The surface the binder covered on FabZ, the 3-hydroxyacyl-[acyl-carrier-protein] dehydratase of Dechloromonas aromatica, was a largely nonpolar patch of helices and loops, bordered by a strand with accessible backbone groups. All the structures and binding effects described here were computed, not measured.

The target sequence was: MDIIEILEHLPHRYPFLLVDRVLEIEPGKSIHAYKNVTINEPFFVGHFPHHPVMPGVLIMEALAQAAGILSFKSMDEKPSPDTVFYFAGIDEARFKKPVMPGDQLHLHIEIERQMRGVWKYKAEARVDGQLAASAKLMCAKRDL

The starting design, a 68-residue minibinder, was: SLFKKKFASKEMVSYFLKLLLSLAKSISKDDPEKFKKYEDKIKKFDEEHKKKGVTDLELLKFMFNLFN

Structure prediction before any mutation:
């Protein structure tokens, strides 16, 4: 899944879209995606008091966006004005390794549970095969 | 649009403030004083920008600096 197809499954746009490519997706189960983190990322604006590090909240957002793609593909749906798919919570957030310009941030999401429009995921972000961050994510779908 | 004042939508601001609050709670690990420090910063940011709005750039800067 390239960037053109990703744009069909997420409403996010510059500067908040944080998924460049999907490498593998198993609807109802898991997704493997990535973001290239470059020195020119907009979230480095007002940088460098000492060194550029991707904000942990944006790592979590990237994971949540990959989870959103997985859930829309699992429902065989696309984002619409009549439906809200929103971030409901983060638990057990851990940051193990800084993510810096030059890193390829690999996003691994597994659905742990889905019930009545509530989705729970195990989320891991990796750089060079090493864990950089992890969390449990929760998203919810509501019809307007 | 150039580096000028592109405002973030109210929906986008609300989304990210909720994300920041949820992350702050998770990393505070049941320490209410630690959580309150982040919560107060988030509330101040929201109040300062409530009527005026916030640009995409201002939002990104706040997210960058909140936990550093």
């Amino acid at each position: 899944m390239d960037i053109i197809e990703i744009l069909e499954h997420l409403p996010h746009r510059y500067p908040f879209l944080l998924v460049d490519r999907v490498l593998e997706i198993e609807p109802g189960k898991s997704i493997h995606a990535y973001k290239n983190v470059t020195i020119n990322e907009p979230f480095f604006v007002g940088h460098f008091p000492h060194h550029p590090v991707m904000p942990g909240v944006l790592i979590m957002e990237a994971l949540a966006q990959a989870a959103g793609i997985l859930s829309f593909k699992s429902m065989d749906e696309k984002p619409s004005p009549d439906t809200v798919f929103y971030f409901a919570g983060i638990d057990e957030a851990r940051f193990k390794k800084p993510v810096m310009p030059g890193d390829q941030l690999h996003l691994h999401i597994e659905i742990e549970r889905q019930m009545r429009g509530v989705w729970k995921y195990k989320a891991e972000a990796r750089v060079d095969g090493q864990l950089a961050a992890s969390a449990k994510l929760m998203c919810a779908k509501r019809d307007l | 649009s150039l580096f000028k004042k592109k405002f973030a939508s109210k929906e986008m601001v609300s989304y990210f403030l909720k994300l920041l609050l949820s992350l702050a709670k998770s990393i505070s690990k049941d320490d209410p004083e630690k959580f309150k420090k982040y919560e107060d910063k988030i509330k101040k940011f929201d109040e300062e920008h409530k009527k005026k709005g916030v640009t995409d750039l201002e939002l990104l800067k706040f997210m960058f600096n909140l936990f550093n």

The binder met this surface with its first and third helices. The first ran from target Phe16, past Val57 and Glu61, to the strand carrying Phe87 and Ile90. The third lay over the region around target Pro15, Phe16, Pro42 and Phe43. Each mutant was made from the best design so far and compared with it.

The first edit was lysine 4 to glutamate, in the binder's N-terminal loop, where the lysine had no stable contact with the target. This mutant was predicted, with some doubt, to bind more weakly than the starting design, and it was dropped. It could not be placed reliably on the target. The charge reversal may have mattered, but the contacts offered no explanation.

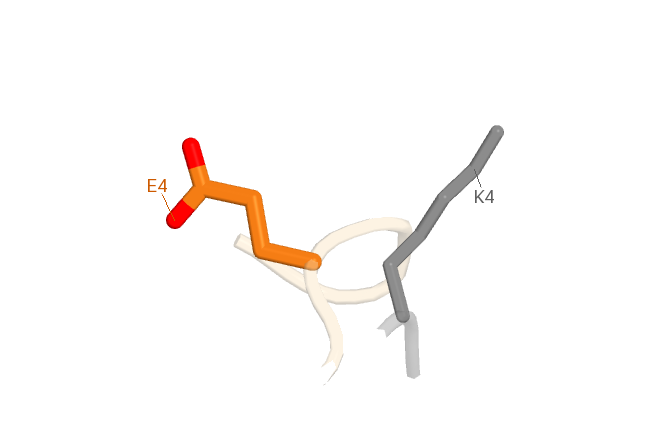
Lysine 4 to glutamate, with the old side chain gray and the new one orange; target residues, blue in the close-ups, are here too distant to be drawn. Dashes in these pictures mark polar contacts in a single prediction; the text follows the consensus of the predictions, so the two can differ.

Next came serine 22 to valine, in the first helix. The serine lay against target Phe87 and Gly89 and hydrogen-bonded to the backbone of Ile90. According to the structural model, the edit decreased binding, so the serine stayed. No dependable binding mode emerged. Valine has no hydroxyl to offer the strand, and its branched side chain may have crowded it.

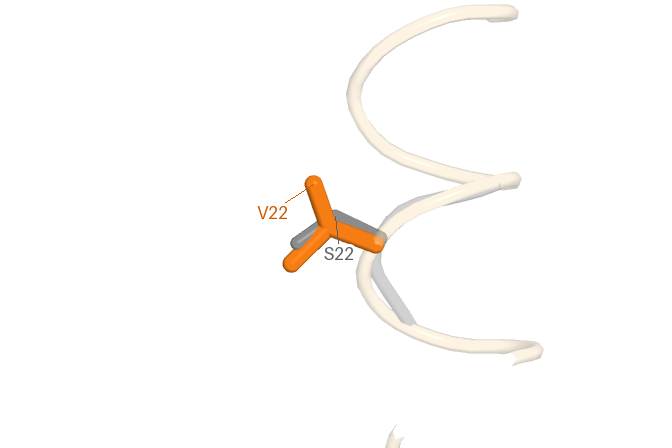
Serine 22 to valine, with the earlier binder superposed on the new pose and no target residue near enough to be drawn.

In the third helix, leucine 57 to aspartate replaced a side chain that rested on target Val45. The predicted affinity improved, and this mutant became the best design so far. The aspartate made no persistent contact with the target, so direct interactions did not explain the gain. The leucine's contact was apparently dispensable, and a charged group may have been better suited to a partly exposed site.

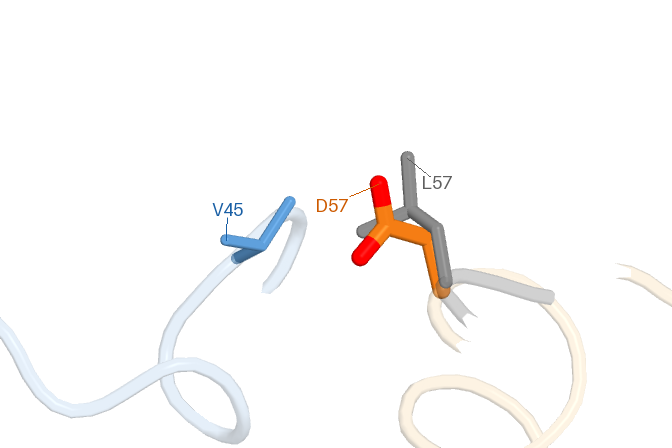
Leucine 57 to aspartate, beside target Val45.

With Asp57 now in the binder, the next edit was serine 26 to phenylalanine. This first-helix serine touched target Ile90 and hydrogen-bonded to the backbone of Glu92 and Ala93. The mutant was expected to bind far more weakly than the best design so far and was discarded. Its position on the target was uncertain. A serine within bonding distance of the main chain probably left little room for a ring, which could not have replaced the hydrogen bonds anyway.

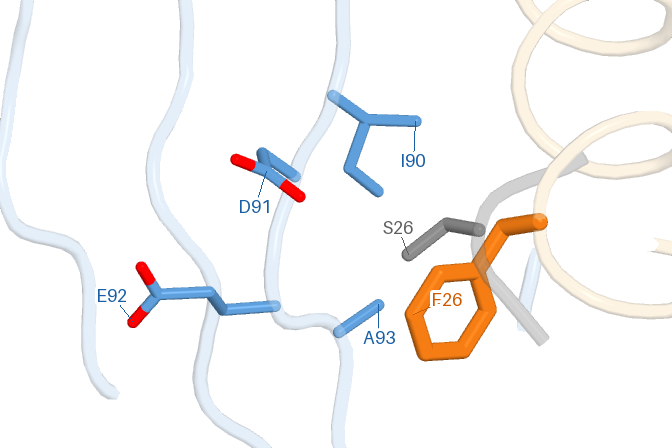
Serine 26 to phenylalanine, with target Ile90, Asp91, Glu92 and Ala93.

Leucine 19 to histidine altered a first-helix residue nestled among target Val57, Glu61, Phe87 and Ile90. In the model, the edit decreased binding, and it was not kept. There was no trustworthy complex to inspect, but a flat, polar imidazole was presumably a poor substitute for leucine in this mostly hydrophobic hollow.

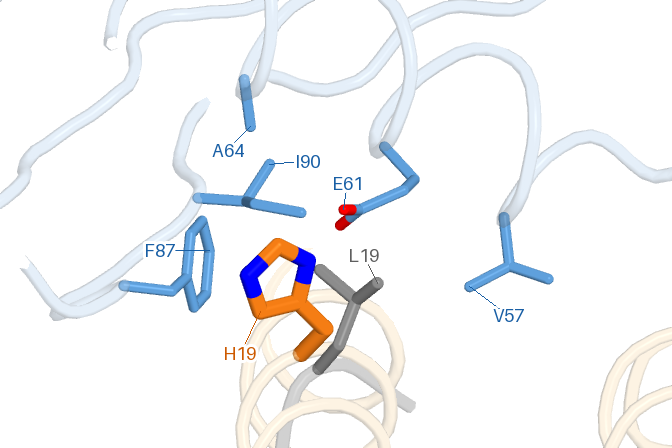
Leucine 19 to histidine, among target Val57, Glu61, Ala64, Phe87 and Ile90.

One turn along, leucine 23 to valine shortened a side chain that reached target Val57, Met60, Ile90 and Phe95. The computed affinity held about steady, and the leucine was retained. Valine kept only Ile90 and Phe95. Nearby, binder Ile27 gained contact with target Phe95, while at target Ile90, binder Leu19 lost contact and binder Ser22 traded its hydrogen bond for packing. The new packing may have offset the losses.

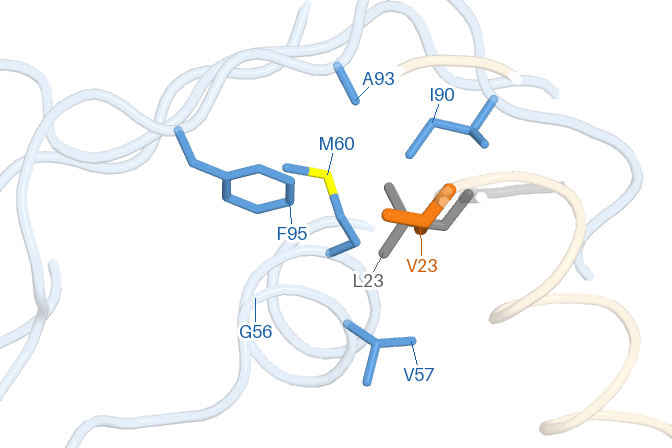
Leucine 23 to valine, with target Val57, Met60, Ile90 and Phe95 among its neighbours.

Leucine 19 to glutamine returned to the site lined by target Val57, Glu61, Phe87 and Ile90. This mutant was predicted to bind more weakly than the best design so far and was set aside. The glutamine lay against Phe87 and hydrogen-bonded to its backbone, but lost the leucine's other partners. Neither that bond nor new contacts elsewhere seemed to repay the lost nonpolar packing.

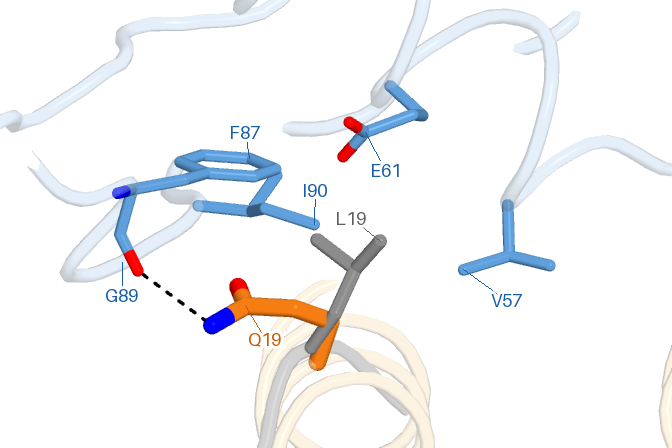
Leucine 19 to glutamine, with target Val57, Glu61, Phe87, Gly89 and Ile90.

Next door, leucine 20 to tyrosine changed a residue whose only partner was target Val57. According to the structural model, the edit greatly decreased binding, and it was rejected. The mutant had no well-defined placement. A short list of partners need not mean spare room, and the long, rigid phenol may have kept the helix from seating.

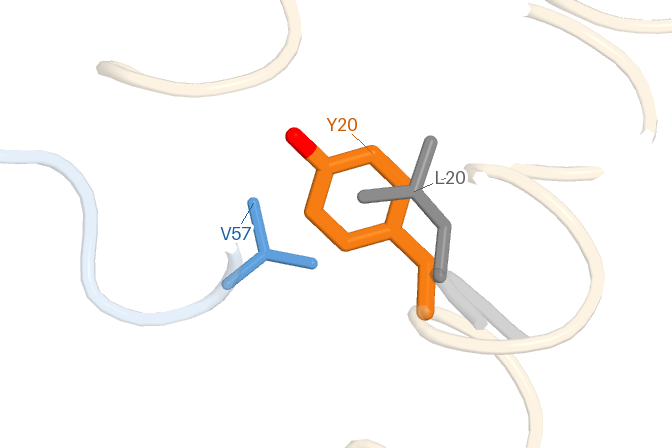
Leucine 20 to tyrosine, beside target Val57.

Serine 26 to lysine again replaced the residue that touched target Ile90 and bonded to the backbone of Glu92 and Ala93. The predicted affinity declined sharply, so the serine remained. No reliable complex was obtained. Lysine and phenylalanine differ in chemistry, but both are large and lack a hydroxyl, which suggested that this site needed a small hydrogen-bonding residue.

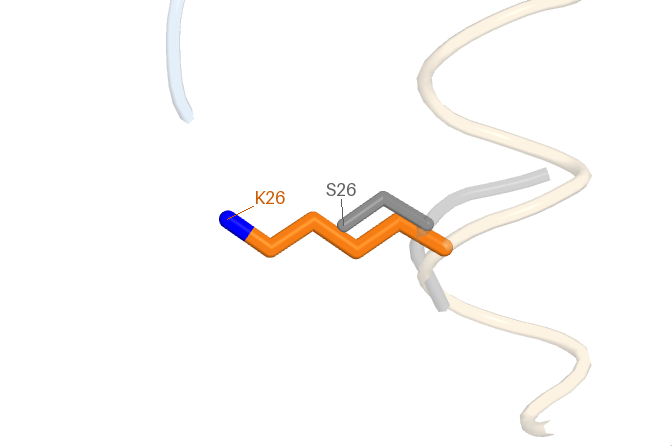
Serine 26 to lysine, with the earlier binder overlaid on the new pose and no target residue within drawing distance.

Leucine 19 to valine put a smaller hydrophobic residue where the leucine met target Val57, Glu61, Phe87 and Ile90. The mutant was expected to bind more weakly than the best design so far and was not carried forward. Valine reached only Phe87. Taken with histidine and glutamine, it implied that the site called for both the length and the nonpolar character of leucine.

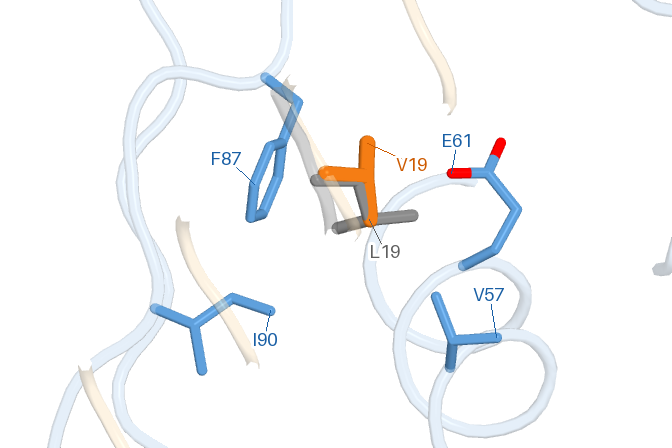
Leucine 19 to valine, with target Val57, Glu61, Phe87 and Ile90.

In the third helix, methionine 63 to valine changed a side chain lying on target Val57 and Leu58. The edit decreased binding in the model, and the methionine stayed. Valine held on to Leu58 but lost Val57, and binder Ser22 lost its hydrogen bond to target Ile90, packing against the strand instead. Methionine's long, flexible chain probably spanned a gap that valine could not.

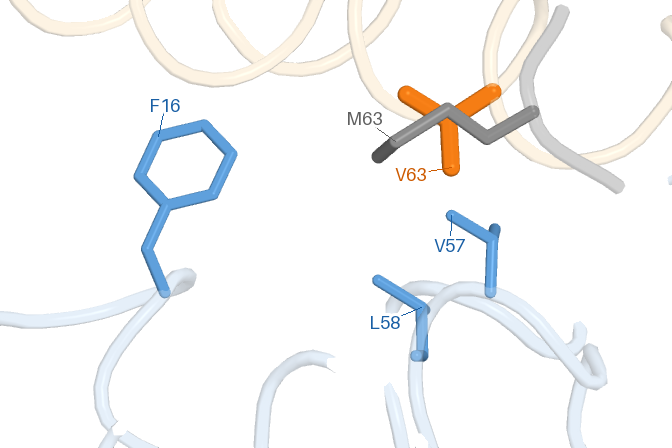
Methionine 63 to valine, with target Phe16, Val57 and Leu58.

Aspartate 56 to tyrosine, earlier in the same helix, replaced a carboxylate sitting against target Pro15 and Phe16. The computed affinity improved, making this mutant the best design so far. Tyrosine kept the same partners, and an aromatic face likely suited their rings better than a charge that is costly to strip of water. Shifts elsewhere may also have counted: binder Phe3 settled onto target Pro15 and Pro42, for example, while binder Leu60 came away from that Pro15.

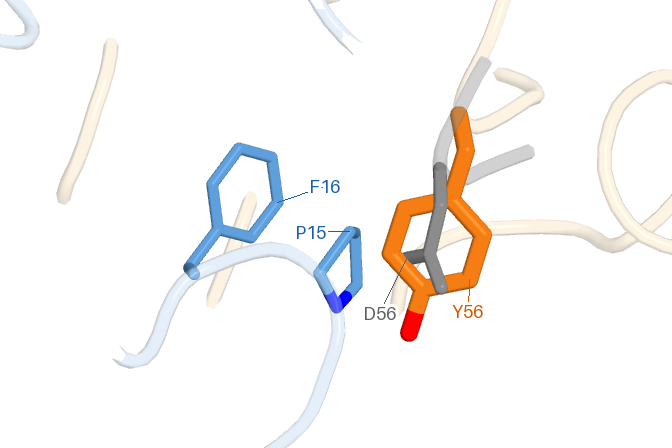
Aspartate 56 to tyrosine, with target Pro15 and Phe16.

On the binder carrying Tyr56 and Asp57, leucine 60 to glutamine changed a third-helix residue that touched target Phe16, Pro42 and Phe43. The mutant was predicted to bind far more weakly than the best design so far and was dropped. It could not be positioned with confidence. The two side chains are similar in size, so the likely cost was burying a polar amide among nonpolar rings.

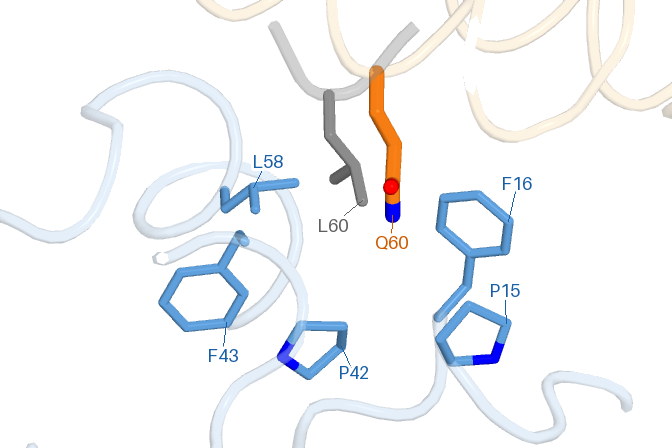
Leucine 60 to glutamine, with target Pro15, Phe16, Pro42, Phe43 and Leu58.

Leucine 2 to glutamate lay in the N-terminal loop, where the leucine had no lasting contact with the target. According to the structural model, the edit slightly increased binding, and it joined the best design so far. The glutamate had no regular partner either, and the only change was that binder Leu19 lost touch with target Glu61. That did not explain the small gain, though glutamate may have been more comfortable in solvent.

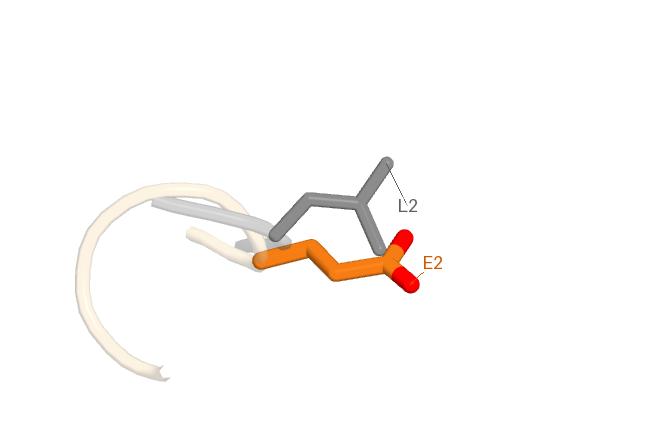
Leucine 2 to glutamate, with no target residue close enough to be drawn.

Phenylalanine 64 to lysine removed a third-helix ring that rested on target Phe48 and Pro55. The predicted affinity was essentially unchanged, and the phenylalanine was kept. Lysine lost Phe48 but lay along target Phe43, His47 and Pro55, hydrogen-bonding to His47 and to the backbone of Phe43 and Phe44. Its aliphatic stem and polar tip together appeared to be a fair exchange for the ring.

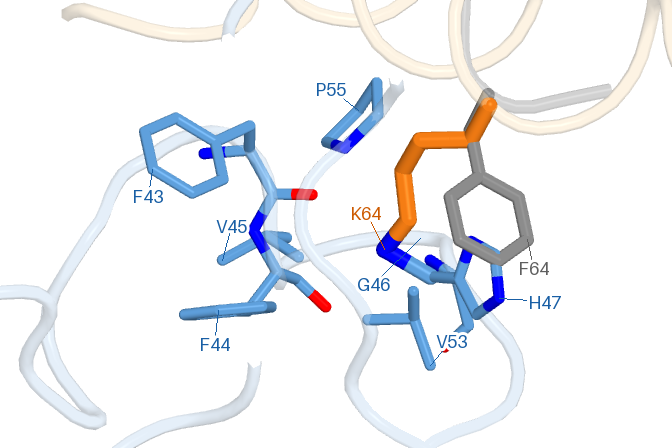
Phenylalanine 64 to lysine, with target residues including Phe43, Phe44, His47 and Pro55.

Lysine 61 to histidine changed a third-helix residue that leaned on target His47. The mutant was expected to bind on par with the best design so far and was not adopted. The new histidine kept that contact and added a hydrogen bond to His47, alongside small rearrangements elsewhere. A bond near the rim competes with water, which may be why it brought no clear benefit.

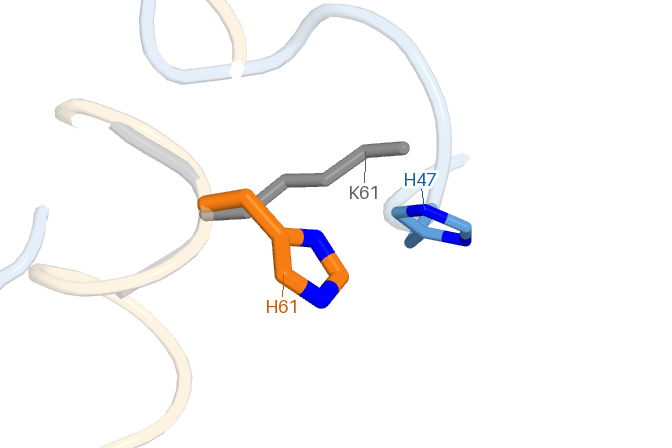
Lysine 61 to histidine, beside target His47.

The best design overall therefore combined leucine 57 to aspartate, aspartate 56 to tyrosine and leucine 2 to glutamate. It was predicted to bind far better than the starting design, with moderate confidence in the modelled interface.

Its sequence was: SEFKKKFASKEMVSYFLKLLLSLAKSISKDDPEKFKKYEDKIKKFDEEHKKKGVTYDELLKFMFNLFN

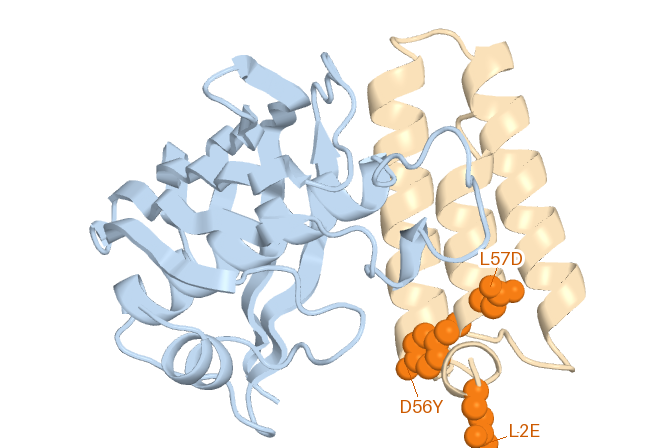
The whole final complex, with the target pale blue, the binder pale orange and the side chains that differ from the start as orange spheres.

Against this target, the predictions favored a binder that covered the hydrophobic patch with nonpolar side chains of matching reach. Binder Leu19 served this purpose among target Val57, Phe87 and Ile90, binder Leu60 among target Phe16, Pro42 and Phe43, and binder Leu20 and Met63 around target Val57. They favored serines at binder positions 22 and 26, small enough to approach the target backbone from Ile90 to Ala93 and hydrogen-bond to it. They also preferred an aromatic residue at binder position 56, over target Pro15 and Phe16, and acidic residues to leucine at binder position 57 and, slightly, position 2. Binder Tyr15 and Phe16 sat in the interface too, but were never varied.

Binder positions 23, 61 and 64 were more forgiving, accepting valine, histidine and lysine respectively with no clear predicted gain or loss. What the predictions argued against was polar side chains at binder positions 19 and 60, shortening to valine at 19 and 63, a bulky ring at 20, and giving up either serine for something larger.